# Nanobody mutants against a bacterial dinitrogenase iron-molybdenum cofactor biosynthesis domain-containing protein

Target sequence: MLNMSNVRLAIPSVRPGGLSAECSGHFGRCDCFTIVEINDGKRVKDTVIDNPPHYEGGCLRPVNLLSEHQVNALVVQGIGAWPLSGFRQAGIEVYQANEPTVQKVVDAFCAGKISPIDDRQVCQHH

Starting nanobody, numbered sequentially along the chain: QVQLAESGGGLVQAGGSLRLSCAASGRTSEVYYMGWFRQAPGKERDFVAGISRLAGRAYYADSVKGRFTITRDNYKNTLYLQMDSLKPEDTAVYYCKGIFFDSSTRLREIVWGQGTLVTVSS

Folding the sequences together gives this model.
């Protein structure tokens, strides 16, 4: 990792979100995102934003939503090639982890145990 | 407010090389992303290559992998695109894109340059 200061990390979450919430397995269909501010490798604060279901907006809706909340990092369990490219082009680096809760994802991220997703790790499904 | 200015475009024969530059000027902001896009006549603007702050590595469109190299000079605040083994299908206007975070307003800014034309003759 080149710089851990001023990270705004998004984690797909099961309702109601927050640090104790379960992680969602699908970033696009999750109930909400927990947004965690990390400064110099330490959590500063967290908030929750809703991910409203089922409205027309195209395949890049999650990219726009997270961009509007100044996110620069996203941790997913899986992602396809098109959304991954969309996040990267929006200045959002994508990481892969399978931790069960938001708190555990944040702990692993701050400990440097989560790496940016490798192009070989993307889902090949549409 | 940040401004981007591209340079280095021109006419080159197939197999040749060009180096594009994108100079950022204006108020200092954190750089989330810088990248190159291109638009051929009658086509949409397509991604070419980019660098994000957190990754510290470059990403490339499949069509340019192995031929193009993106680099960033943080001291000069300049983004470069080295284009080797150019093909006629690389003909396009090349645009620089930057995404900057202003800590005082806590908002991101998306900035595009005006573009530089690259023409590759066969």
């Amino acid at each position: 990792m080149l710089n851990m200061s001023n990270v705004r990390l998004a984690i797909p979450s099961v309702r109601p979100g927050g640090l104790s919430a379960e992680c969602s397995g699908h970033f696009g269909r999750c109930d909400c995102f927990t947004i965690v501010e990390i400064n110099d490798g330490k959590r500063v604060k967290d908030t929750v934003i809703d991910n409203p279901p089922h409205y027309e907006g195209g395949c890049l809706r999650p990219v726009n939503l997270l961009s509007e909340h100044q996110v620069n990092a996203l941790v997913v369990q899986g992602i396809g090639a098109w959304p991954l490219s969309g996040f990267r082009q929006a200045g959002i680096e994508v990481y892969q982890a399978n931790e069960p809760t938001v708190q555990k994802v944040v702990d692993a991220f701050c400990a440097g145990k989560i790496s940016p997703i490798d192009d070989r790790q993307v889902c090949q499904h549409h | 407010q940040v401004q981007l200015a591209e340079s280095g475009g021109g006419l080159v024969q197939a197999g040749g090389s060009l180096r594009l530059s994108c100079a950022a000027s204006g108020r200092t902001s954190e750089v989330y992303y810088m990248g190159w896009f291109r638009q051929a006549p009658g086509k949409e603007r397509d991604f070419v290559a980019g660098i994000s702050r957190l990754a510290g590595r470059a990403y490339y469109a499949d069509s340019v992998k192995g031929r193009f190299t993106i680099t960033r000079d943080n001291y000069k605040n300049t983004l470069y695109l080295q284009m080797d083994s150019l093909k006629p299908e690389d003909t396009a206007v090349y645009y620089c894109k930057g995404i900057f975070f202003d800590s005082s307003t806590r908002l991101r800014e998306i900035v595009w340059g005006q573009g530089t034309l690259v023409t590759v003759s066969s």

All structures and binding effects here were computed rather than measured, and they may be mistaken.

## Positions in CDR3 and CDR2

The I99V+L107Y mutant was predicted to bind much more weakly than the starting design, the current lead. In CDR3, Ile99 had rested against target Ala90, while Leu107 only grazed target Gln70. The mutant had no reliable placement on the target, and the cost of shortening one side chain could not be separated from that of enlarging the other.

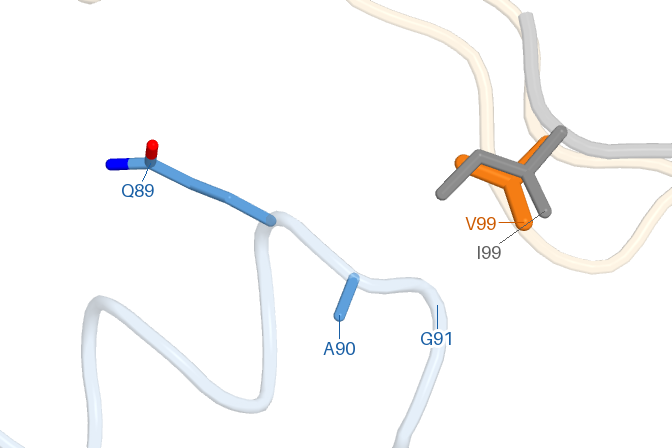
I99V near target Gln89, Ala90 and Gly91, with the old side chain gray, the new one orange and target residues blue. In every panel, a dashed line is a polar contact in that particular model; some don't hold up in repeat predictions, and the text doesn't count them.

For L54Q, the prediction was essentially no effect. Leu54 in CDR2 had packed against target Asn72, Ala73 and Glu93, whereas glutamine only brushed target Val7, Glu93 and Tyr95. Binder Ala55 also left Glu93, but binder Arg53 settled against Asn72, perhaps compensating. The current lead stayed.

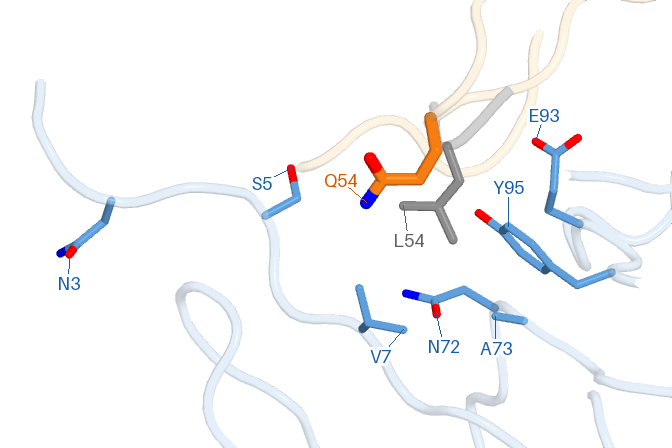
L54Q among target Val7, Asn72, Ala73, Glu93 and Tyr95.

Looking at R53G+Y59R, the computed verdict was strongly unfavorable. In CDR2, Arg53 had hydrogen-bonded to the backbone of target Asn6, and Tyr59 had lain against target Arg88 while bonding to target Glu93. No dependable complex emerged. Removing one side chain and putting a positive charge beside Arg88 could each have contributed.

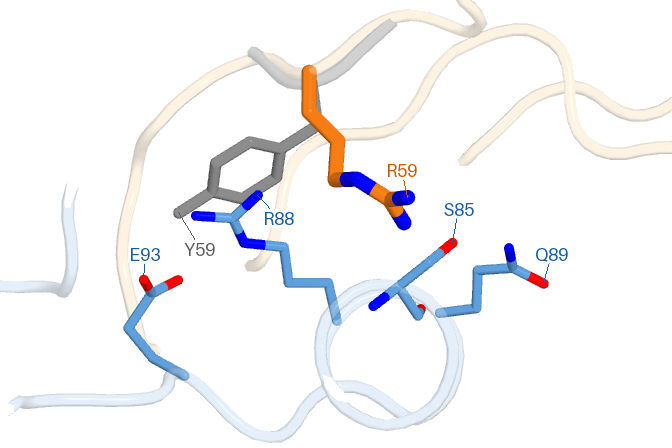
Y59R laid onto the earlier pose, near target Arg88, Gln89 and Glu93.

The modelled effect of K97Y on binding was positive. At the base of CDR3, tyrosine kept the hydrogen bond that lysine had made to the backbone of target Gln89. Elsewhere, binder Tyr33 gained a bond to the backbone of target Arg88, and binder Arg57 packed against and bonded to target Pro116. Some contacts lapsed, including binder Arg53's bond to target Asn6. The stiffer, uncharged side chain may have seated the nanobody better, and K97Y became the current lead.

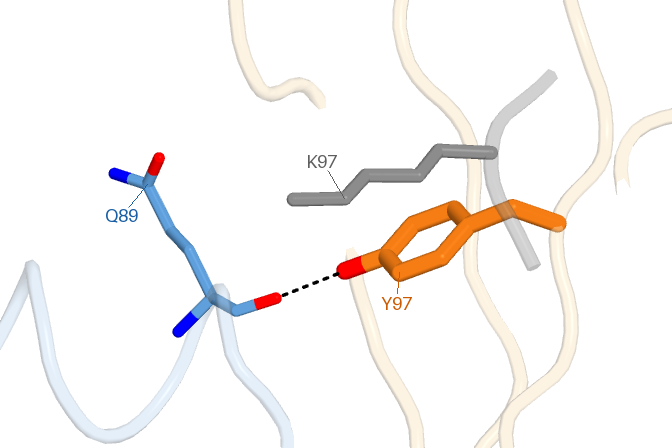
K97Y beside target Gln89.

Next came F101D, which was predicted to hurt binding badly. Phe101 in CDR3 had been lying against target Asn6 and Arg8. Aspartate might in principle pair with that arginine, but the mutant found no convincing binding position. A small charged group was probably a poor substitute for the ring's broad surface.

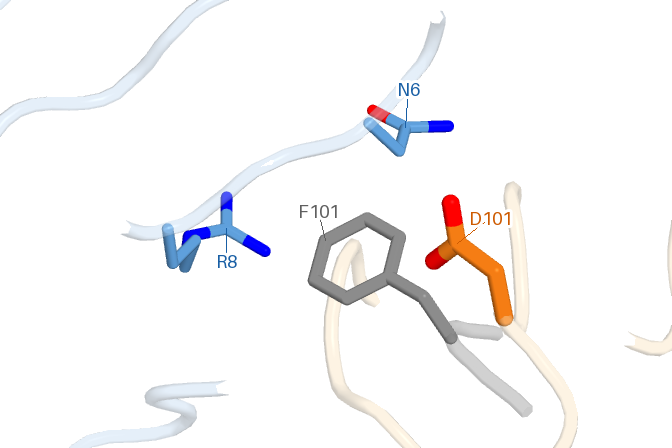
F101D laid onto the earlier pose, beside target Asn6 and Arg8.

## Contacts across the three CDRs

When Y32N+A55S was introduced, the modelled complex was tighter. Tyr32 in CDR1 had simply packed on target Asn72; asparagine kept that contact and added hydrogen bonds to Asn72 and the backbone of target Gly91. Ala55 in CDR2 had touched target Glu93 and Pro116, whereas serine bonded to Glu93 through both backbone and hydroxyl.

Binder Arg53 and Leu54 also gained bonds to target Ser5 and Asn3, respectively, while binder Arg57 lost one to target Ile117. Both small polar side chains seemed well matched to their partners, though neither was tested alone. The pair joined K97Y in the current lead.

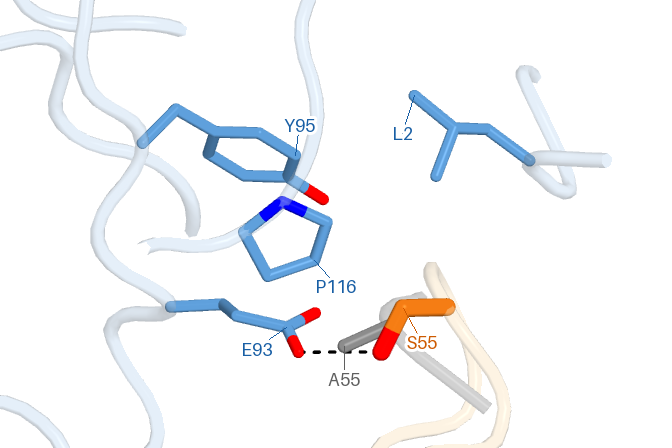
A55S near target Leu2, Glu93, Tyr95 and Pro116.

The R106H variant was expected to bind more weakly than the current lead. Arg106 in CDR3 had formed a salt bridge with target Glu37, despite lying near the like-charged target Arg8. Histidine barely reached target Gln70, binder Ser55 lost its backbone bond to target Glu93, and binder Leu107 came away from Gln70. Any relief from repulsion apparently did not cover these losses.

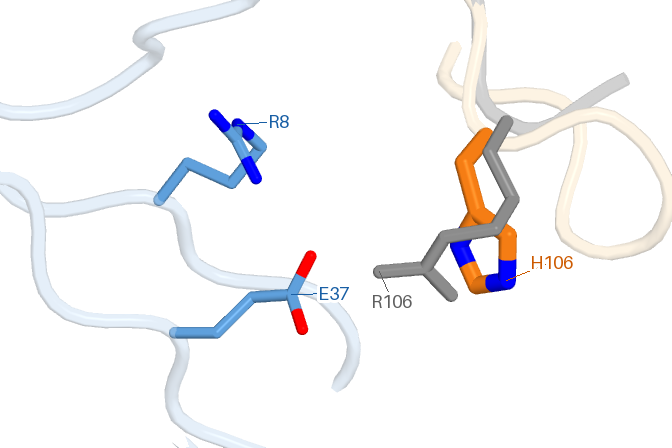
R106H with target Arg8 and Glu37.

N32K came out as very unfavorable in the prediction. Binder Asn32's bonds to target Asn72 and Gly91 gave way to glancing contacts with target Ser5, Asn6 and Asn72. Binder Glu30 and Arg53 also lost bonds near the target's N-terminus, and extra packing by binder Phe101 did not make up for them. Since tyrosine had been tolerated here, charge or flexibility was a likelier problem than size alone.

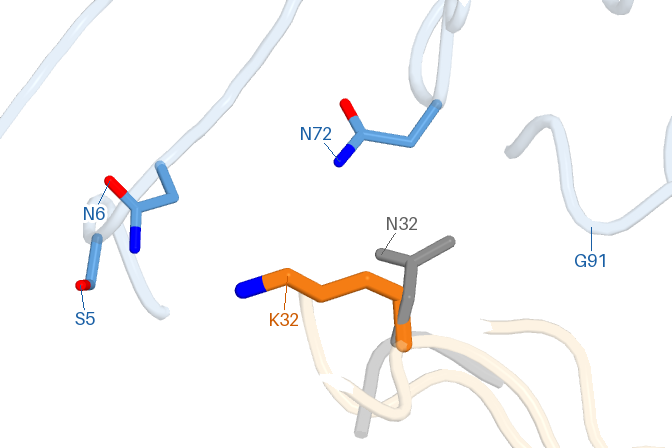
N32K among target Ser5, Asn6, Asn72 and Gly91.

For S55I+Y97Q, the modelled verdict was heavily unfavorable. Isoleucine traded binder Ser55's bonds to target Glu93 for packing on target Tyr95 and Pro116, while glutamine preserved the bond from binder position 97 to the target Gln89 backbone. The nanobody shifted, with framework Phe37 and Phe47 meeting target Arg88 and binder Asn32 losing its hold on target Asn72 and Gly91. Either mutation could have driven the movement.

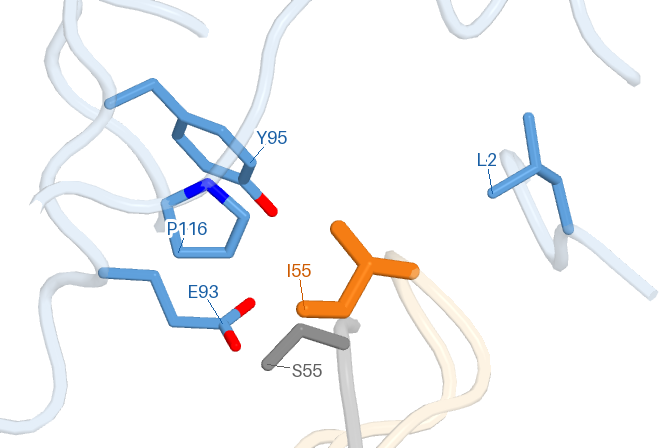
S55I near target Leu2, Glu93, Tyr95 and Pro116.

## CDR2 around target Glu93

The predicted effect of Y59R alone was sharply negative. Binder Tyr59 had packed against target Arg88 and Glu93 and hydrogen-bonded to the latter. With arginine there, no credible complex formed in the model. Losing the ring and facing another positive charge probably outweighed any attraction to Glu93, and this mutation could by itself account for the R53G+Y59R result.

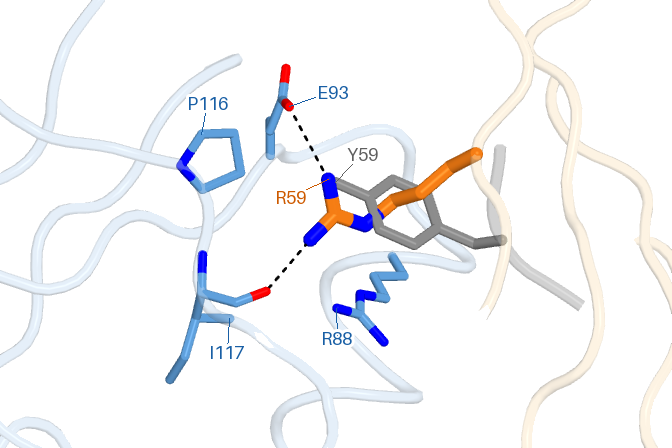
Y59R near target Arg88, Glu93, Pro116 and Ile117.

Then came S55G, computed to damage binding severely. Glycine removed the binder hydroxyl that bonded to target Glu93, and the mutant could not be placed with confidence. Alanine had supported a complex without that hydroxyl, so added flexibility in CDR2 may also have mattered.

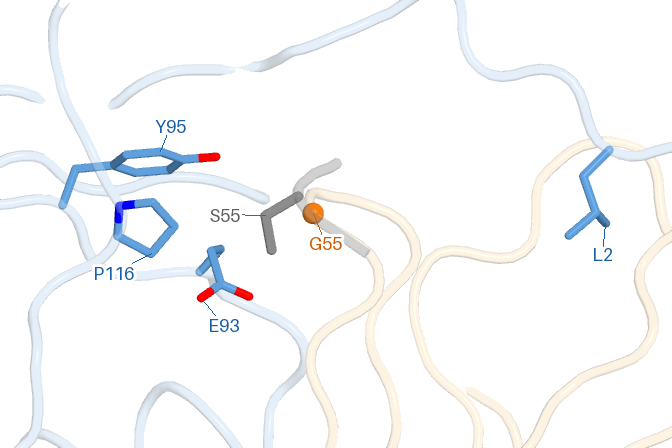
S55G near target Leu2, Glu93, Tyr95 and Pro116.

With R57K introduced, the predicted complex was about as tight as before. Lysine in CDR2 still leaned on target Pro116 but lacked arginine's hydrogen bond to its backbone. That bond seemed dispensable when a long, positive side chain remained. The current lead kept Arg57.

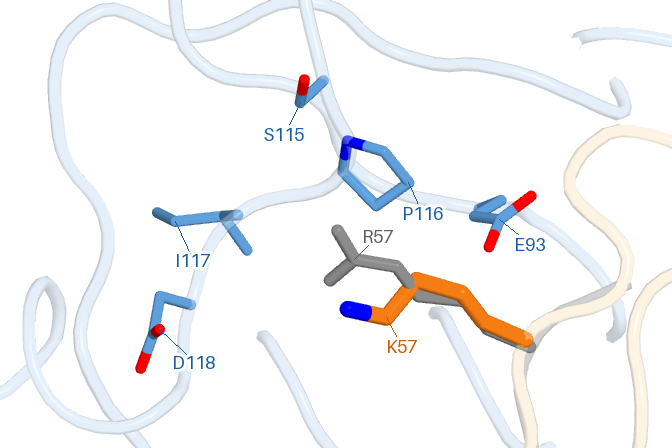
R57K near target Glu93, Ser115, Pro116, Ile117 and Asp118.

The E30R+S55D mutant was expected to bind far less well than the current lead. Glu30 in CDR1 had bonded to target Asn6, and binder Ser55 to target Glu93. The mutant gave no trustworthy pose. Aspartate beside Glu93 would plausibly be repelled, but the charge reversal at binder position 30 could also have been responsible.

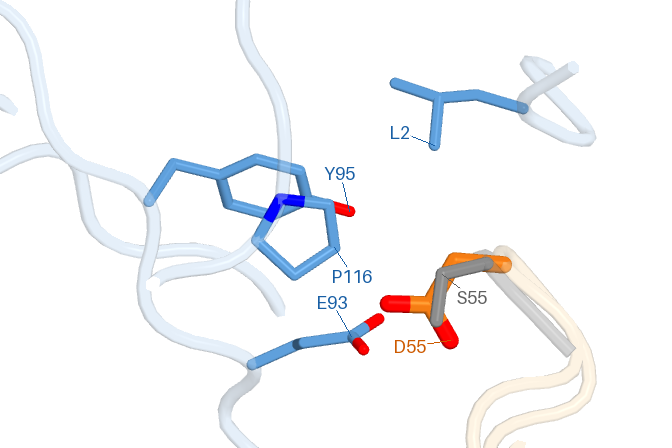
S55D laid onto the earlier pose, near target Leu2, Glu93, Tyr95 and Pro116.

## CDR2 and CDR3 side chains

For L54I, the prediction was favorable. Binder Leu54 had packed on target Val7 and shared a backbone hydrogen bond with target Asn3. Isoleucine retained both and also reached target Leu2 and Asn72. Binder Phe101 moved from target Asn6 to Asn72, and binder Arg106 gained a backbone bond to target Arg8. Branching closer to the backbone apparently fitted this partly hydrophobic spot better, and L54I was carried into the current lead.

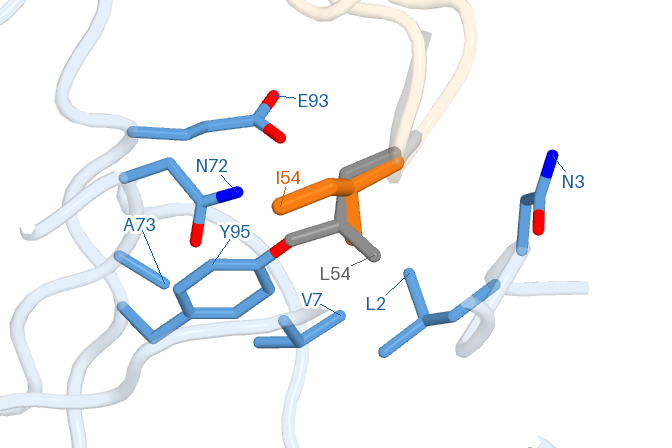
L54I among target Leu2, Asn3, Val7, Asn72 and Glu93.

Looking at I54F, the computed verdict was markedly unfavorable. Isoleucine had nestled among target Leu2, Val7 and Asn72, but phenylalanine left no well-defined complex. Leucine, glutamine and isoleucine had all been accommodated, so the rigid ring was probably too bulky.

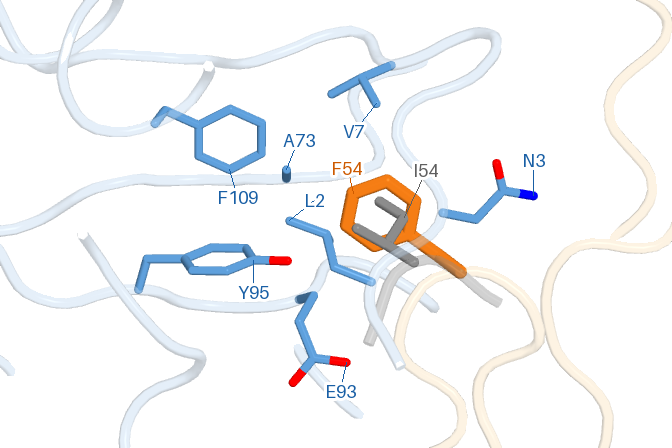
I54F among target Leu2, Val7, Ala73, Tyr95 and Phe109.

The modelled effect of S52K+F101Y was strongly negative. Ser52 in CDR2 had bonded to target Glu93, and binder Phe101 had packed on target Gln70 and Asn72. No reliable arrangement was found. Lysine may have been too long despite its complementary charge, or the tyrosine hydroxyl may not have fitted; the pair did not distinguish these.

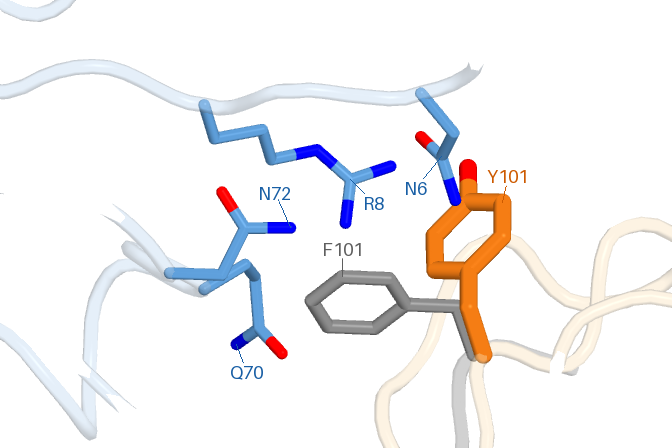
F101Y laid onto the earlier pose, near target Asn6, Arg8, Gln70 and Asn72.

Next was R108V, predicted to weaken binding greatly. Arg108 in CDR3 had packed on target Ser67, bonded through its own backbone to target Gln70, and reached the backbone of target Ala90 with its side chain. The valine mutant had no convincing pose, probably because a short, nonpolar group could not span these sites.

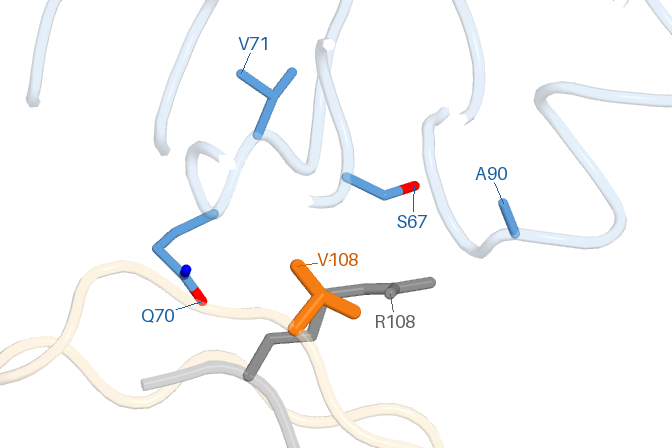
R108V laid onto the earlier pose, near target Ser67, Gln70, Val71 and Ala90.

When Y59R+F101Y was introduced, the computed complex was far weaker. The mutations altered the binder rings lying against target Arg88 and Glu93 and against target Gln70 and Asn72, and no dependable placement resulted. Y59R had already been damaging alone, so this mutant said little about F101Y.

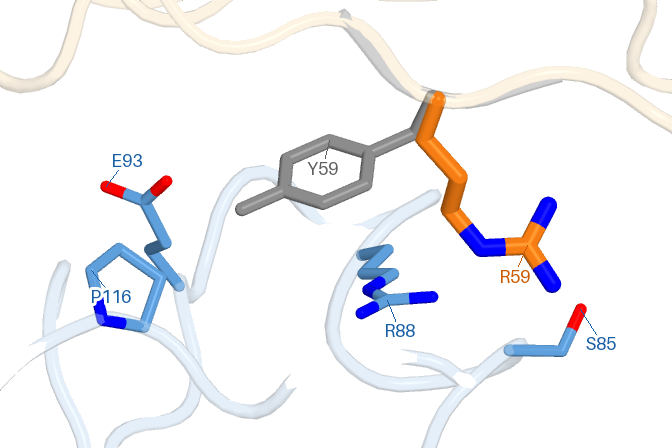
Y59R laid onto the earlier pose, near target Ser85, Arg88, Glu93 and Pro116.

## The whole interface

The best design carried Y32N+L54I+A55S+K97Y. It was predicted to bind far better than the starting nanobody, with a confidently modelled interface.

Final sequence: QVQLAESGGGLVQAGGSLRLSCAASGRTSEVNYMGWFRQAPGKERDFVAGISRISGRAYYADSVKGRFTITRDNYKNTLYLQMDSLKPEDTAVYYCYGIFFDSSTRLREIVWGQGTLVTVSS

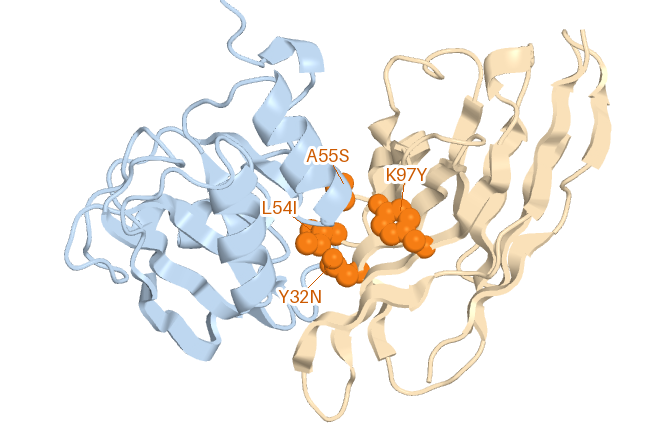
The final complex, with the target pale blue, the binder pale orange and side chains that differ from the start as orange spheres.

The predictions favored surrounding target Glu93 with neutral hydroxyl groups, supplied by binder Ser52, Ser55 and Tyr59, with the Tyr59 ring also resting on target Arg88. They favored a branched aliphatic side chain at binder position 54, against target Leu2 and Val7. The favored design also placed a short amide, binder Asn32, between target Asn72 and Gly91, although its benefit was seen only together with Ser55.

In CDR3, the models preferred tyrosine at 97 for the target Gln89 backbone, phenylalanine at 101 against target Gln70 and Asn72, and arginine at 108 reaching target Ala90. Arginine also beat histidine at 106, though its salt bridge was absent from the final model. Binder position 57, against target Pro116, accepted either arginine or lysine.

The clearest things to avoid, by these predictions, were lysine at binder position 32, phenylalanine at 54, glycine at 55, arginine at 59, aspartate at 101 and valine at 108. Mutations tested only in unfavorable pairs remained individually unresolved.